Sequence changes in a nanobody against a Pseudomonadota virulence factor domain-containing protein

The nanobody covers a surface of helices, a connecting loop and neighbouring strands on a virulence factor domain-containing protein from Pseudomonadota. Charged and polar side chains share this surface with methionines and aromatic rings. Nothing here is measured in the lab: the structures are computed, and each effect is judged by a structure prediction model's score for the interface.

The target sequence, possibly one domain of the protein, is: MEKVIVCWRDVPAQVIIKHRRKRATVELSERFQKAIDKAAMRAGKADSDAYMEDWCRRSSPHAGVGSLEDIAKNVADSIESDYSDDVLSKMVADVGYRVR

The starting nanobody is: QVQLVESGGGLVQAGDSLRLSCAASGRTSSVYYMAWFRQAPGKEREFVAAISLSLGSTYYADSVRGRFTISKDNAKNTVNLRMNSLKSEDTAIYYCAAGSSLYTLLLQLNSENNYWGQGTQVTVSS

Predicted complex (target, then binder):
């Protein structure tokens, strides 16, 4: 099955799990969208065309058990844990990039 | 569910100004963004402007930047579109949209997480 992370620059926004002809999607919490908005404003990308240029999808093979919804939620929960508010604040300061 | 009600459309002459309003009601706790789209006869629905309800960040299509202004009032769930220097190519049905993320509003228009109003007609005569 396939895991797709929708990001603005390095900031994740959405998790998609695809398997065969099915998919499950989980939106990350509001703090990710707020971080993206702040980063886009700092980068001078408040124009809709410029803003859209930095959206990307990061696909990788993924293994999991249970429903696609449970797998997507587990991936989203892991991202929520990995991206603390402090991490997101640093990413905003670096205009949407995770410098490490 | 979320209900969106547009108002303020009408018939105006080129060069005029017009103000559209959109009020959101219902289960609005997950509505973080509101936007305006428009659809002219024979064309696809196109993005016009969006605003973050929490941060006030604004986003505009190139075709309207400098002429249109999106704003929110203090009620948080009402947005306005002030349209200045109207042109005949601005003639369209204007739709209010709401959602939890700009990505779904701008790039996944058919997402079940997006809400749409019924639209209001704006007609600009030359």
């Amino acid at each position: 099955m396939e895991k797709v992370i929708v990001c603005w620059r390095d900031v994740p926004a959405q998790v998609i799990i695809k398997h065969r002809r099915k998919r499950a999607t989980v939106e990350l919490s509001e703090r990710f969208q707020k971080a993206i908005d702040k980063a886009a404003m700092r980068a001078g990308k408040a124009d809709s065309d410029a803003y859209m240029e930095d959206w990307c999808r990061r696909s990788s093979p993924h293994a999991g058990v249970g429903s696609l919804e449970d797998i997507a939620k587990n991936v989203a929960d892991s991202i929520e844990s990995d991206y603390s508010d402090d991490v997101l604040s640093k990413m905003v300061a670096d205009v949407g990039y995770r410098v490490r | 569910q979320v209900q969106l009600v547009e108002s303020g459309g009408g018939l105006v002459q080129a060069g005029d100004s017009l103000r559209l309003s959109c009020a959101a009601s219902g289960r609005t706790s997950s509505v973080y963004y509101m936007a305006w789209f428009r659809q002219a006869p024979g064309k696809e629905r196109e993005f016009v402007a969006a605003i973050s309800l929490s941060l006030g960040s604004t986003y505009y299509a190139d075709s309207v930047r400098g002429r249109f202004t999106i704003s929110k009032d203090n009620a948080k769930n009402t947005v306005n579109l002030r349209m200045n220097s109207l042109k005949s190519e601005d003639t369209a049905i204007y739709y209010c949209a709401a959602g939890s993320s700009l990505y779904t509003l701008l790039l996944q228009l058919n997402s079940e997480n997006n809400y749409w109003g019924q639209g209001t007609q704006v007609t600009v005569s030359s």

Numbering runs sequentially along each chain and follows no antibody scheme. At the start, the binder's CDR1 and CDR2 lie along the target helix that carries Glu30 to Lys38, its framework meets the target around Ser48, and CDR3 reaches over target Tyr51 and Met52 to the strands. Each round alters the incumbent, the best design so far.

Round 1 makes Y103M+T104S in CDR3, and the pair is predicted to be harmful. Binder Tyr103 lies against target Val6, Gln14 and Trp55 and hydrogen-bonds to Arg57, while binder Thr104 only grazes the surface. The variant cannot be placed reliably, so its contacts are unknown. Losing the ring is a plausible cause, but the substitutions are not separated. The starting design stays.

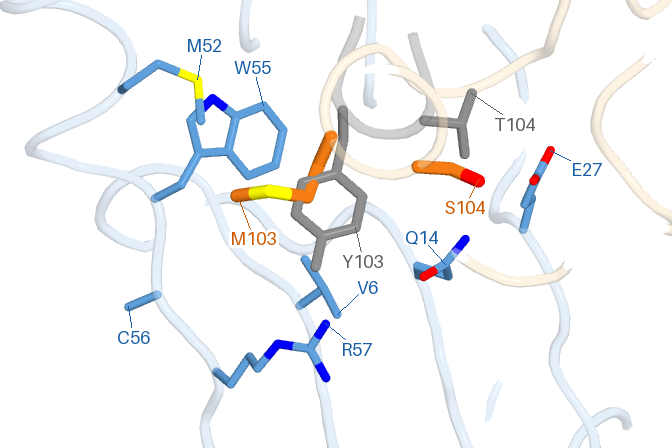
Y103M+T104S near target Val6, Gln14, Glu27, Trp55 and Arg57, with old side chains in gray, new ones in orange and target residues in blue. The close-ups each come from a single predicted structure, whose polar contacts are dashed; the text counts only contacts that most of the models share.

Round 2 tries L55Q in CDR2, and the prediction hardly moves. The leucine rests on target Lys34, Asp37 and Lys38, whereas the glutamine finds no lasting partner. Binder Tyr59 also loses its hydrogen bond to Asp37, and binder Tyr103 its contact with target Gln14. The leucine's packing on these charged side chains seems to contribute little, though the incumbent keeps it.

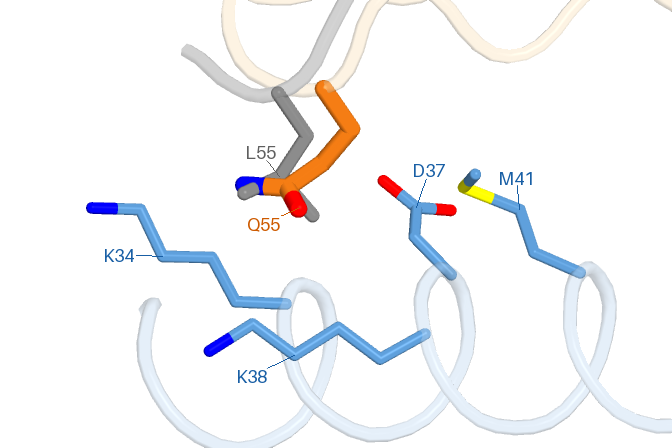
L55Q beside target Lys34, Asp37, Lys38 and Met41.

Round 3 introduces N110P in CDR3, for a large predicted gain. Neither residue holds a steady contact with the target, so the effect is presumably indirect, perhaps because proline restricts the loop to a suitable shape. Elsewhere, binder Tyr60 gains a main-chain hydrogen bond with target Ala46, and binder Asp62 is no longer near the like charge of target Asp49. Binder Tyr103 and Leu107 give up contacts with target Gln14 and Trp55, respectively. Pro110 is carried forward.

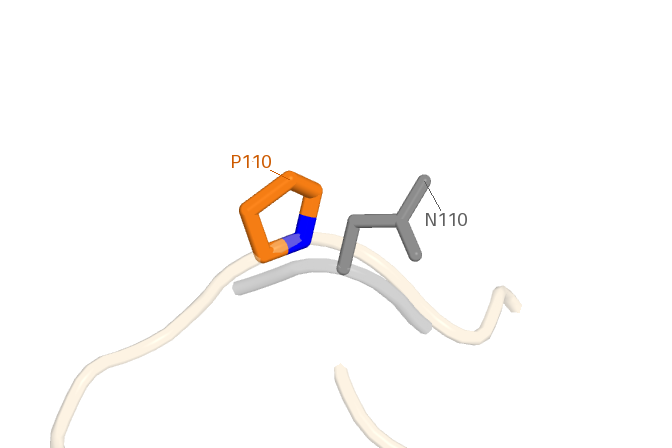
N110P, with no target residue near enough to be drawn.

Round 4, L102F in CDR3, comes out far behind in the prediction and is dropped. Leucine and phenylalanine both sit against target Tyr51, so the contacts do not explain the difference. The larger, flat ring may simply fit this spot less well.

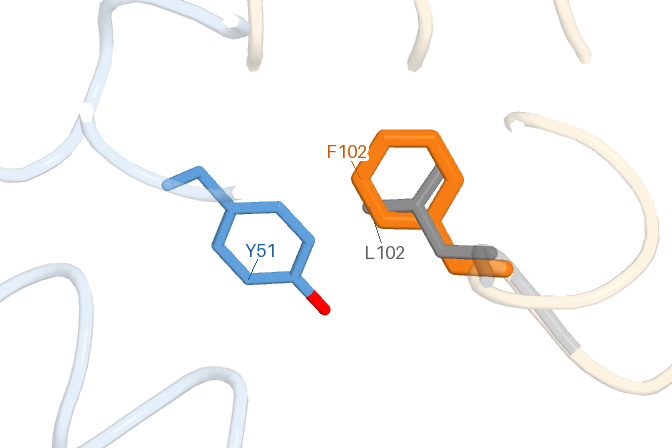
L102F next to target Tyr51.

Round 5 tests L102I at the same position, and it is far inferior by the score. Where leucine meets target Tyr51, the isoleucine variant has no dependable placement. The two side chains are equal in size and similarly hydrophobic, which suggests that shape matters here: isoleucine branches closer to the backbone. Leu102 remains.

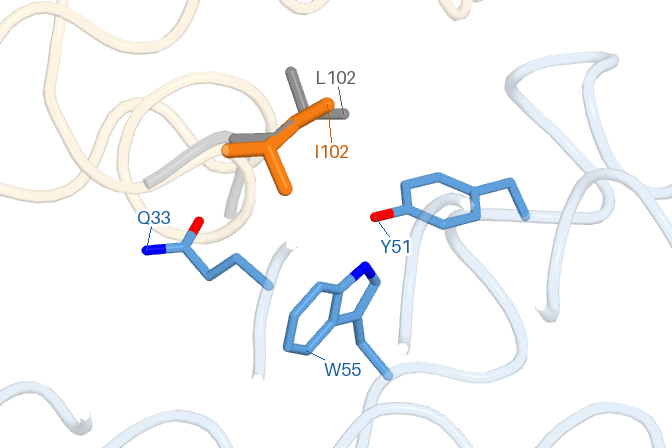
L102I with target Gln33, Tyr51 and Trp55.

Round 6 brings L109E to CDR3, which is expected to enhance affinity. The leucine has no regular target partner, while the glutamate just reaches target Arg57, and binder Tyr59 picks up contact with target Met41. Exchanging an apparently idle hydrophobic group for an acid near a positive charge probably helps electrostatically. This variant becomes the incumbent.

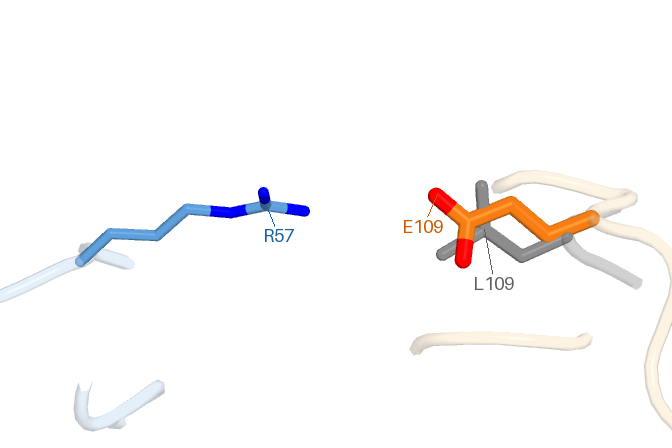
L109E and target Arg57.

Round 7 combines Y59H+L106V, in CDR2 and CDR3, and gives a large predicted loss. Binder Tyr59 hydrogen-bonds to target Asp37 and lies on Met41, Ala46 and Tyr51. The shorter histidine bonds to the Ala46 backbone instead and touches Ser48 and Tyr51. At binder position 106, valine keeps target Met52 but no longer reaches Tyr51. Binder Tyr60 also loses its bond to Ala46. A new salt bridge from binder Arg65 to target Asp47, and contact between binder Leu102 and Met52, evidently do not compensate. Either shortened side chain could be responsible, and neither is kept.

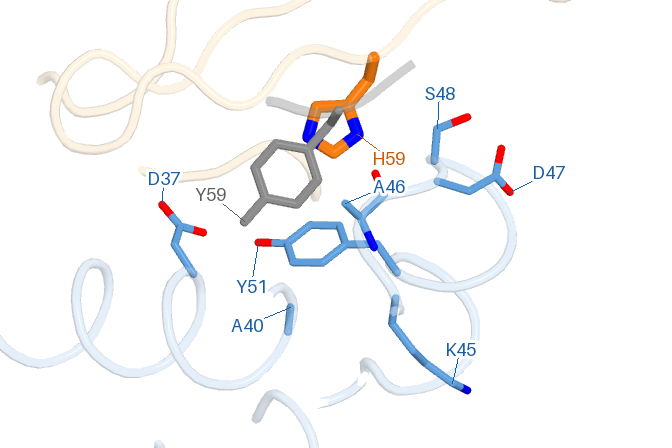
Y59H among target Asp37, Ala46, Ser48 and Tyr51.

Round 8 pairs a CDR2 and a CDR3 substitution, S52G+Y103R, and is expected to reduce affinity. Glycine removes the serine's hydrogen bond to target Asp37. Arginine still lies on target Val6 and Trp55, but loses Met52 and puts a positive charge beside Arg57. Binder Tyr59 leaves target Met41, and binder Ser100 loses a hydrogen bond to target Glu27. The missing bonds and the repulsion may both contribute, and the incumbent stands.

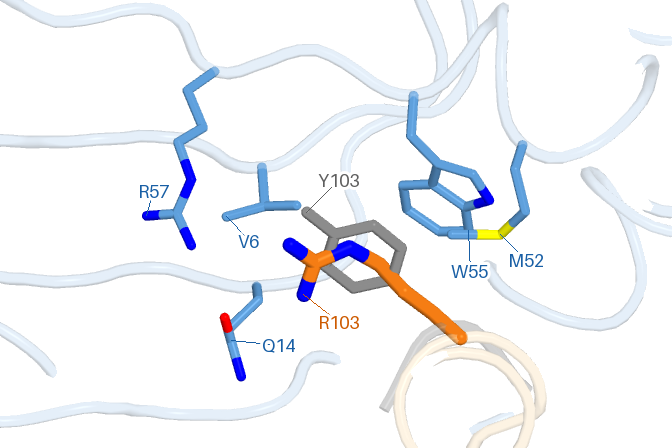
Y103R facing target Val6, Met52, Trp55 and Arg57.

Round 9, S57T in CDR2, is predicted to be harmless but brings no advantage. Serine touches target Met41, and threonine adds Asp37, while binder Tyr59 loses its own contact with Met41. The extra methyl group seems only to redistribute the packing, and Ser57 is retained.

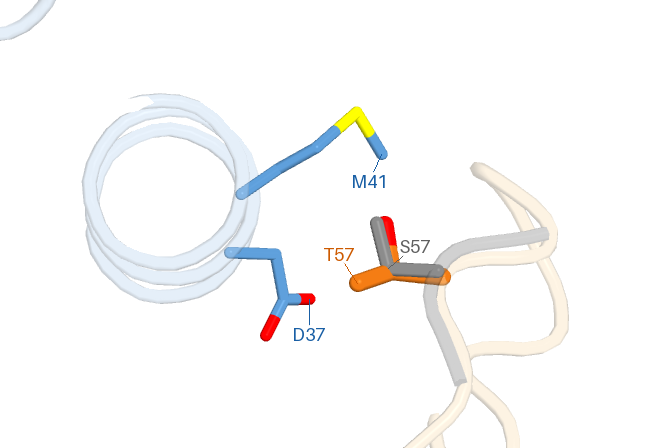
S57T beside target Asp37 and Met41.

Round 10 puts S54N+S57K into CDR2, and the variant falls far behind in the prediction. Ser54 of the binder only brushes target Glu30 and Lys34, whereas asparagine hydrogen-bonds to the first and rests on the second. The lysine keeps target Met41, adds Ala40 and bonds to the Lys45 backbone. Binder Tyr59 loses Met41, but that also happens without penalty in round 9, so the contacts leave this result unexplained. An added positive charge near the target's lysines is one possibility. Both substitutions are discarded.

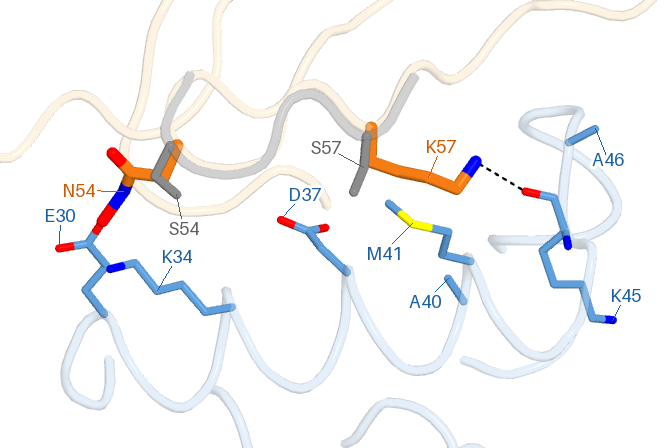
S54N+S57K along target Glu30, Lys34, Ala40, Met41 and Lys45.

Round 11 makes Y33F+E109V, in CDR1 and CDR3, and is predicted to be very harmful. Binder Tyr33 hydrogen-bonds to target Gln33 and Asp37 and packs against both, while phenylalanine, lacking the hydroxyl, keeps only the packing on Asp37. Valine removes the negative charge near target Arg57. Binder Leu55, Tyr59 and Ser100 also lose their contacts with target Lys34, Met41 and Glu27, respectively. Each substitution removes a polar group that seems to suit its surroundings, so the loss cannot be apportioned. The incumbent is unchanged.

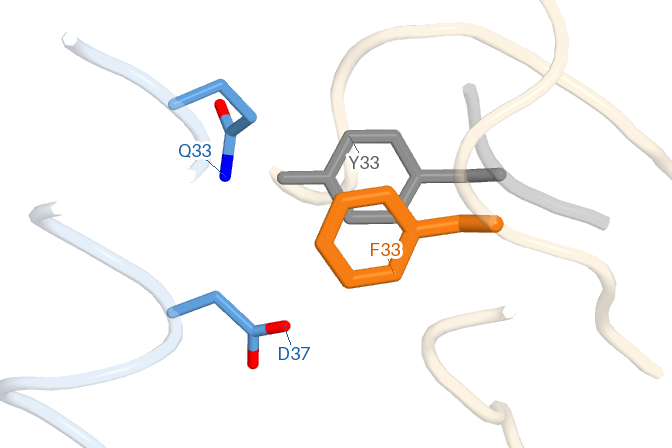
Y33F opposite target Gln33 and Asp37.

Round 12 tries Y103E in CDR3, which is expected to reduce affinity sharply. The incumbent's tyrosine covers target Val6, Met52 and Trp55, and the variant yields no trustworthy binding geometry. A carboxylate is probably a poor match for this hydrophobic patch, even with target Arg57 nearby. The tyrosine stays.

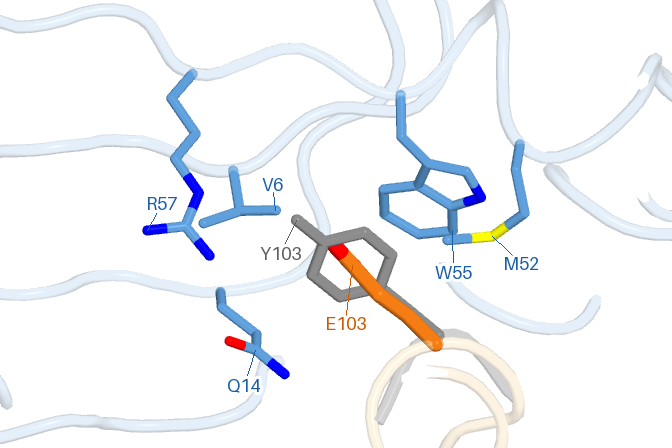
Y103E, laid onto the earlier design's pose, with target Val6, Met52, Trp55 and Arg57.

Round 13, T58A+L106M in CDR2 and CDR3, comes out ahead in the prediction. Binder position 58 only skims target Met41 and Ala46, as either threonine or alanine. Methionine preserves the leucine's contacts with target Tyr51 and Met52 and extends to Ser48. Its longer, flexible chain may follow this surface more closely, although neither substitution is tested alone. Both join the incumbent.

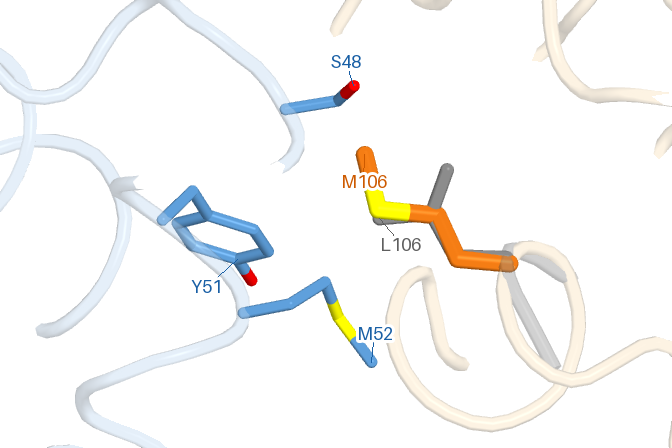
L106M against target Ser48, Tyr51 and Met52.

Round 14 applies L102D+M106L to CDR3, and the result is a large predicted loss. In the incumbent both positions touch target Tyr51, with the methionine also on Ser48 and Met52, but the variant's placement is too uncertain to read. Leucine at 106 is compatible with earlier incumbents, so a charge at the hydrophobic position 102 is a reasonable suspect, though it is not isolated here. The pair is rejected.

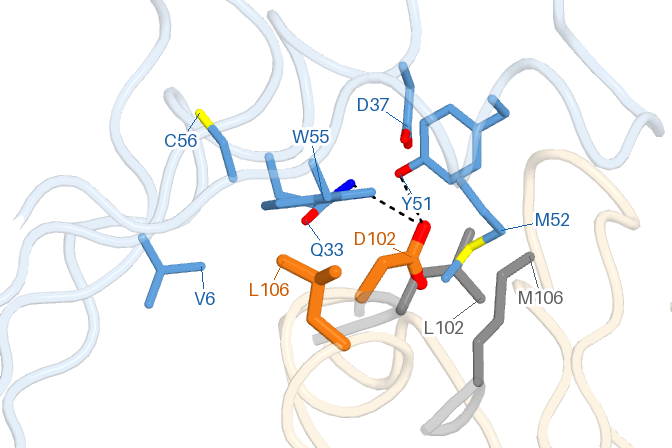
L102D+M106L with target Gln33, Asp37, Tyr51, Met52 and Trp55.

Round 15 makes Y103L in CDR3, which is inferior by the score. Leucine holds on to target Met52 and Trp55 but lacks the tyrosine's contact with Val6 and its hydrogen bond to Arg57. Binder Ser52 also loses its bond to target Asp37, and binder Met106 its contact with target Ser48. Hydrophobicity alone appears insufficient without the reach of the ring and its hydroxyl, and Tyr103 is kept.

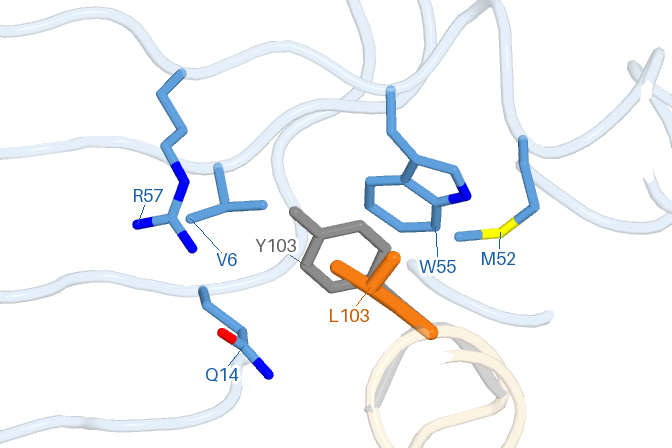
Y103L near target Val6, Met52, Trp55 and Arg57.

Round 16 introduces S57L+S100N, in CDR2 and CDR3, and finishes about level in the prediction. Leucine touches target Asp37 as well as Met41, while asparagine trades the serine's hydrogen bond to target Glu27 for glancing contact with Glu27 and Gln33. Binder Tyr59 gains packing on target Asp37 and Ala40, and binder Asp62 a backbone hydrogen bond to target Asp47, but binder Ser52 loses its bond to Asp37. These changes may roughly cancel, and the incumbent holds.

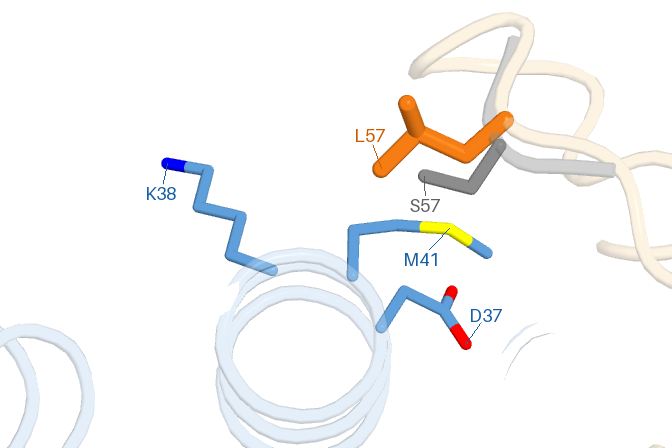
S57L beside target Asp37, Lys38 and Met41.

The best design overall is the one from round 13. It carries T58A+L106M+L109E+N110P, is far superior to the start by the score, and has a confidently predicted interface in which binder Glu109 forms a salt bridge with target Arg57.

Its sequence is: QVQLVESGGGLVQAGDSLRLSCAASGRTSSVYYMAWFRQAPGKEREFVAAISLSLGSAYYADSVRGRFTISKDNAKNTVNLRMNSLKSEDTAIYYCAAGSSLYTLMLQEPSENNYWGQGTQVTVSS

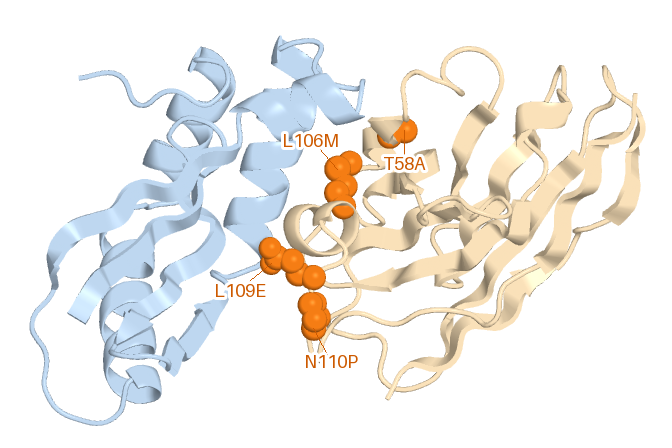
The whole final complex, with the target in pale blue, the binder in pale orange and the side chains that differ from the start as orange spheres.

Against this target, the predictions favor a closely fitted hydrophobic CDR3 over target Val6, Tyr51, Met52 and Trp55. In the binder that means leucine at 102, tyrosine at 103 and a long nonpolar side chain at 106, where methionine does best in company with Ala58. They also favor proline at 110, presumably for loop shape, and an acid at 109 facing target Arg57. Along the helix, the preferred design keeps the hydroxyls of binder Tyr33, Ser52 and Tyr59 bonded to target Asp37, although these are only altered in paired substitutions. Binder positions 55 and 57 tolerate the uncharged replacements tried.

The predictions argue against reshaping Leu102, replacing Tyr103 with a charged or aliphatic residue, and combinations that shorten the side chains around target Tyr51 or strip hydrogen bonds from target Asp37. Extra contacts from binder positions 54 and 57 bring no predicted gain in the variants tried.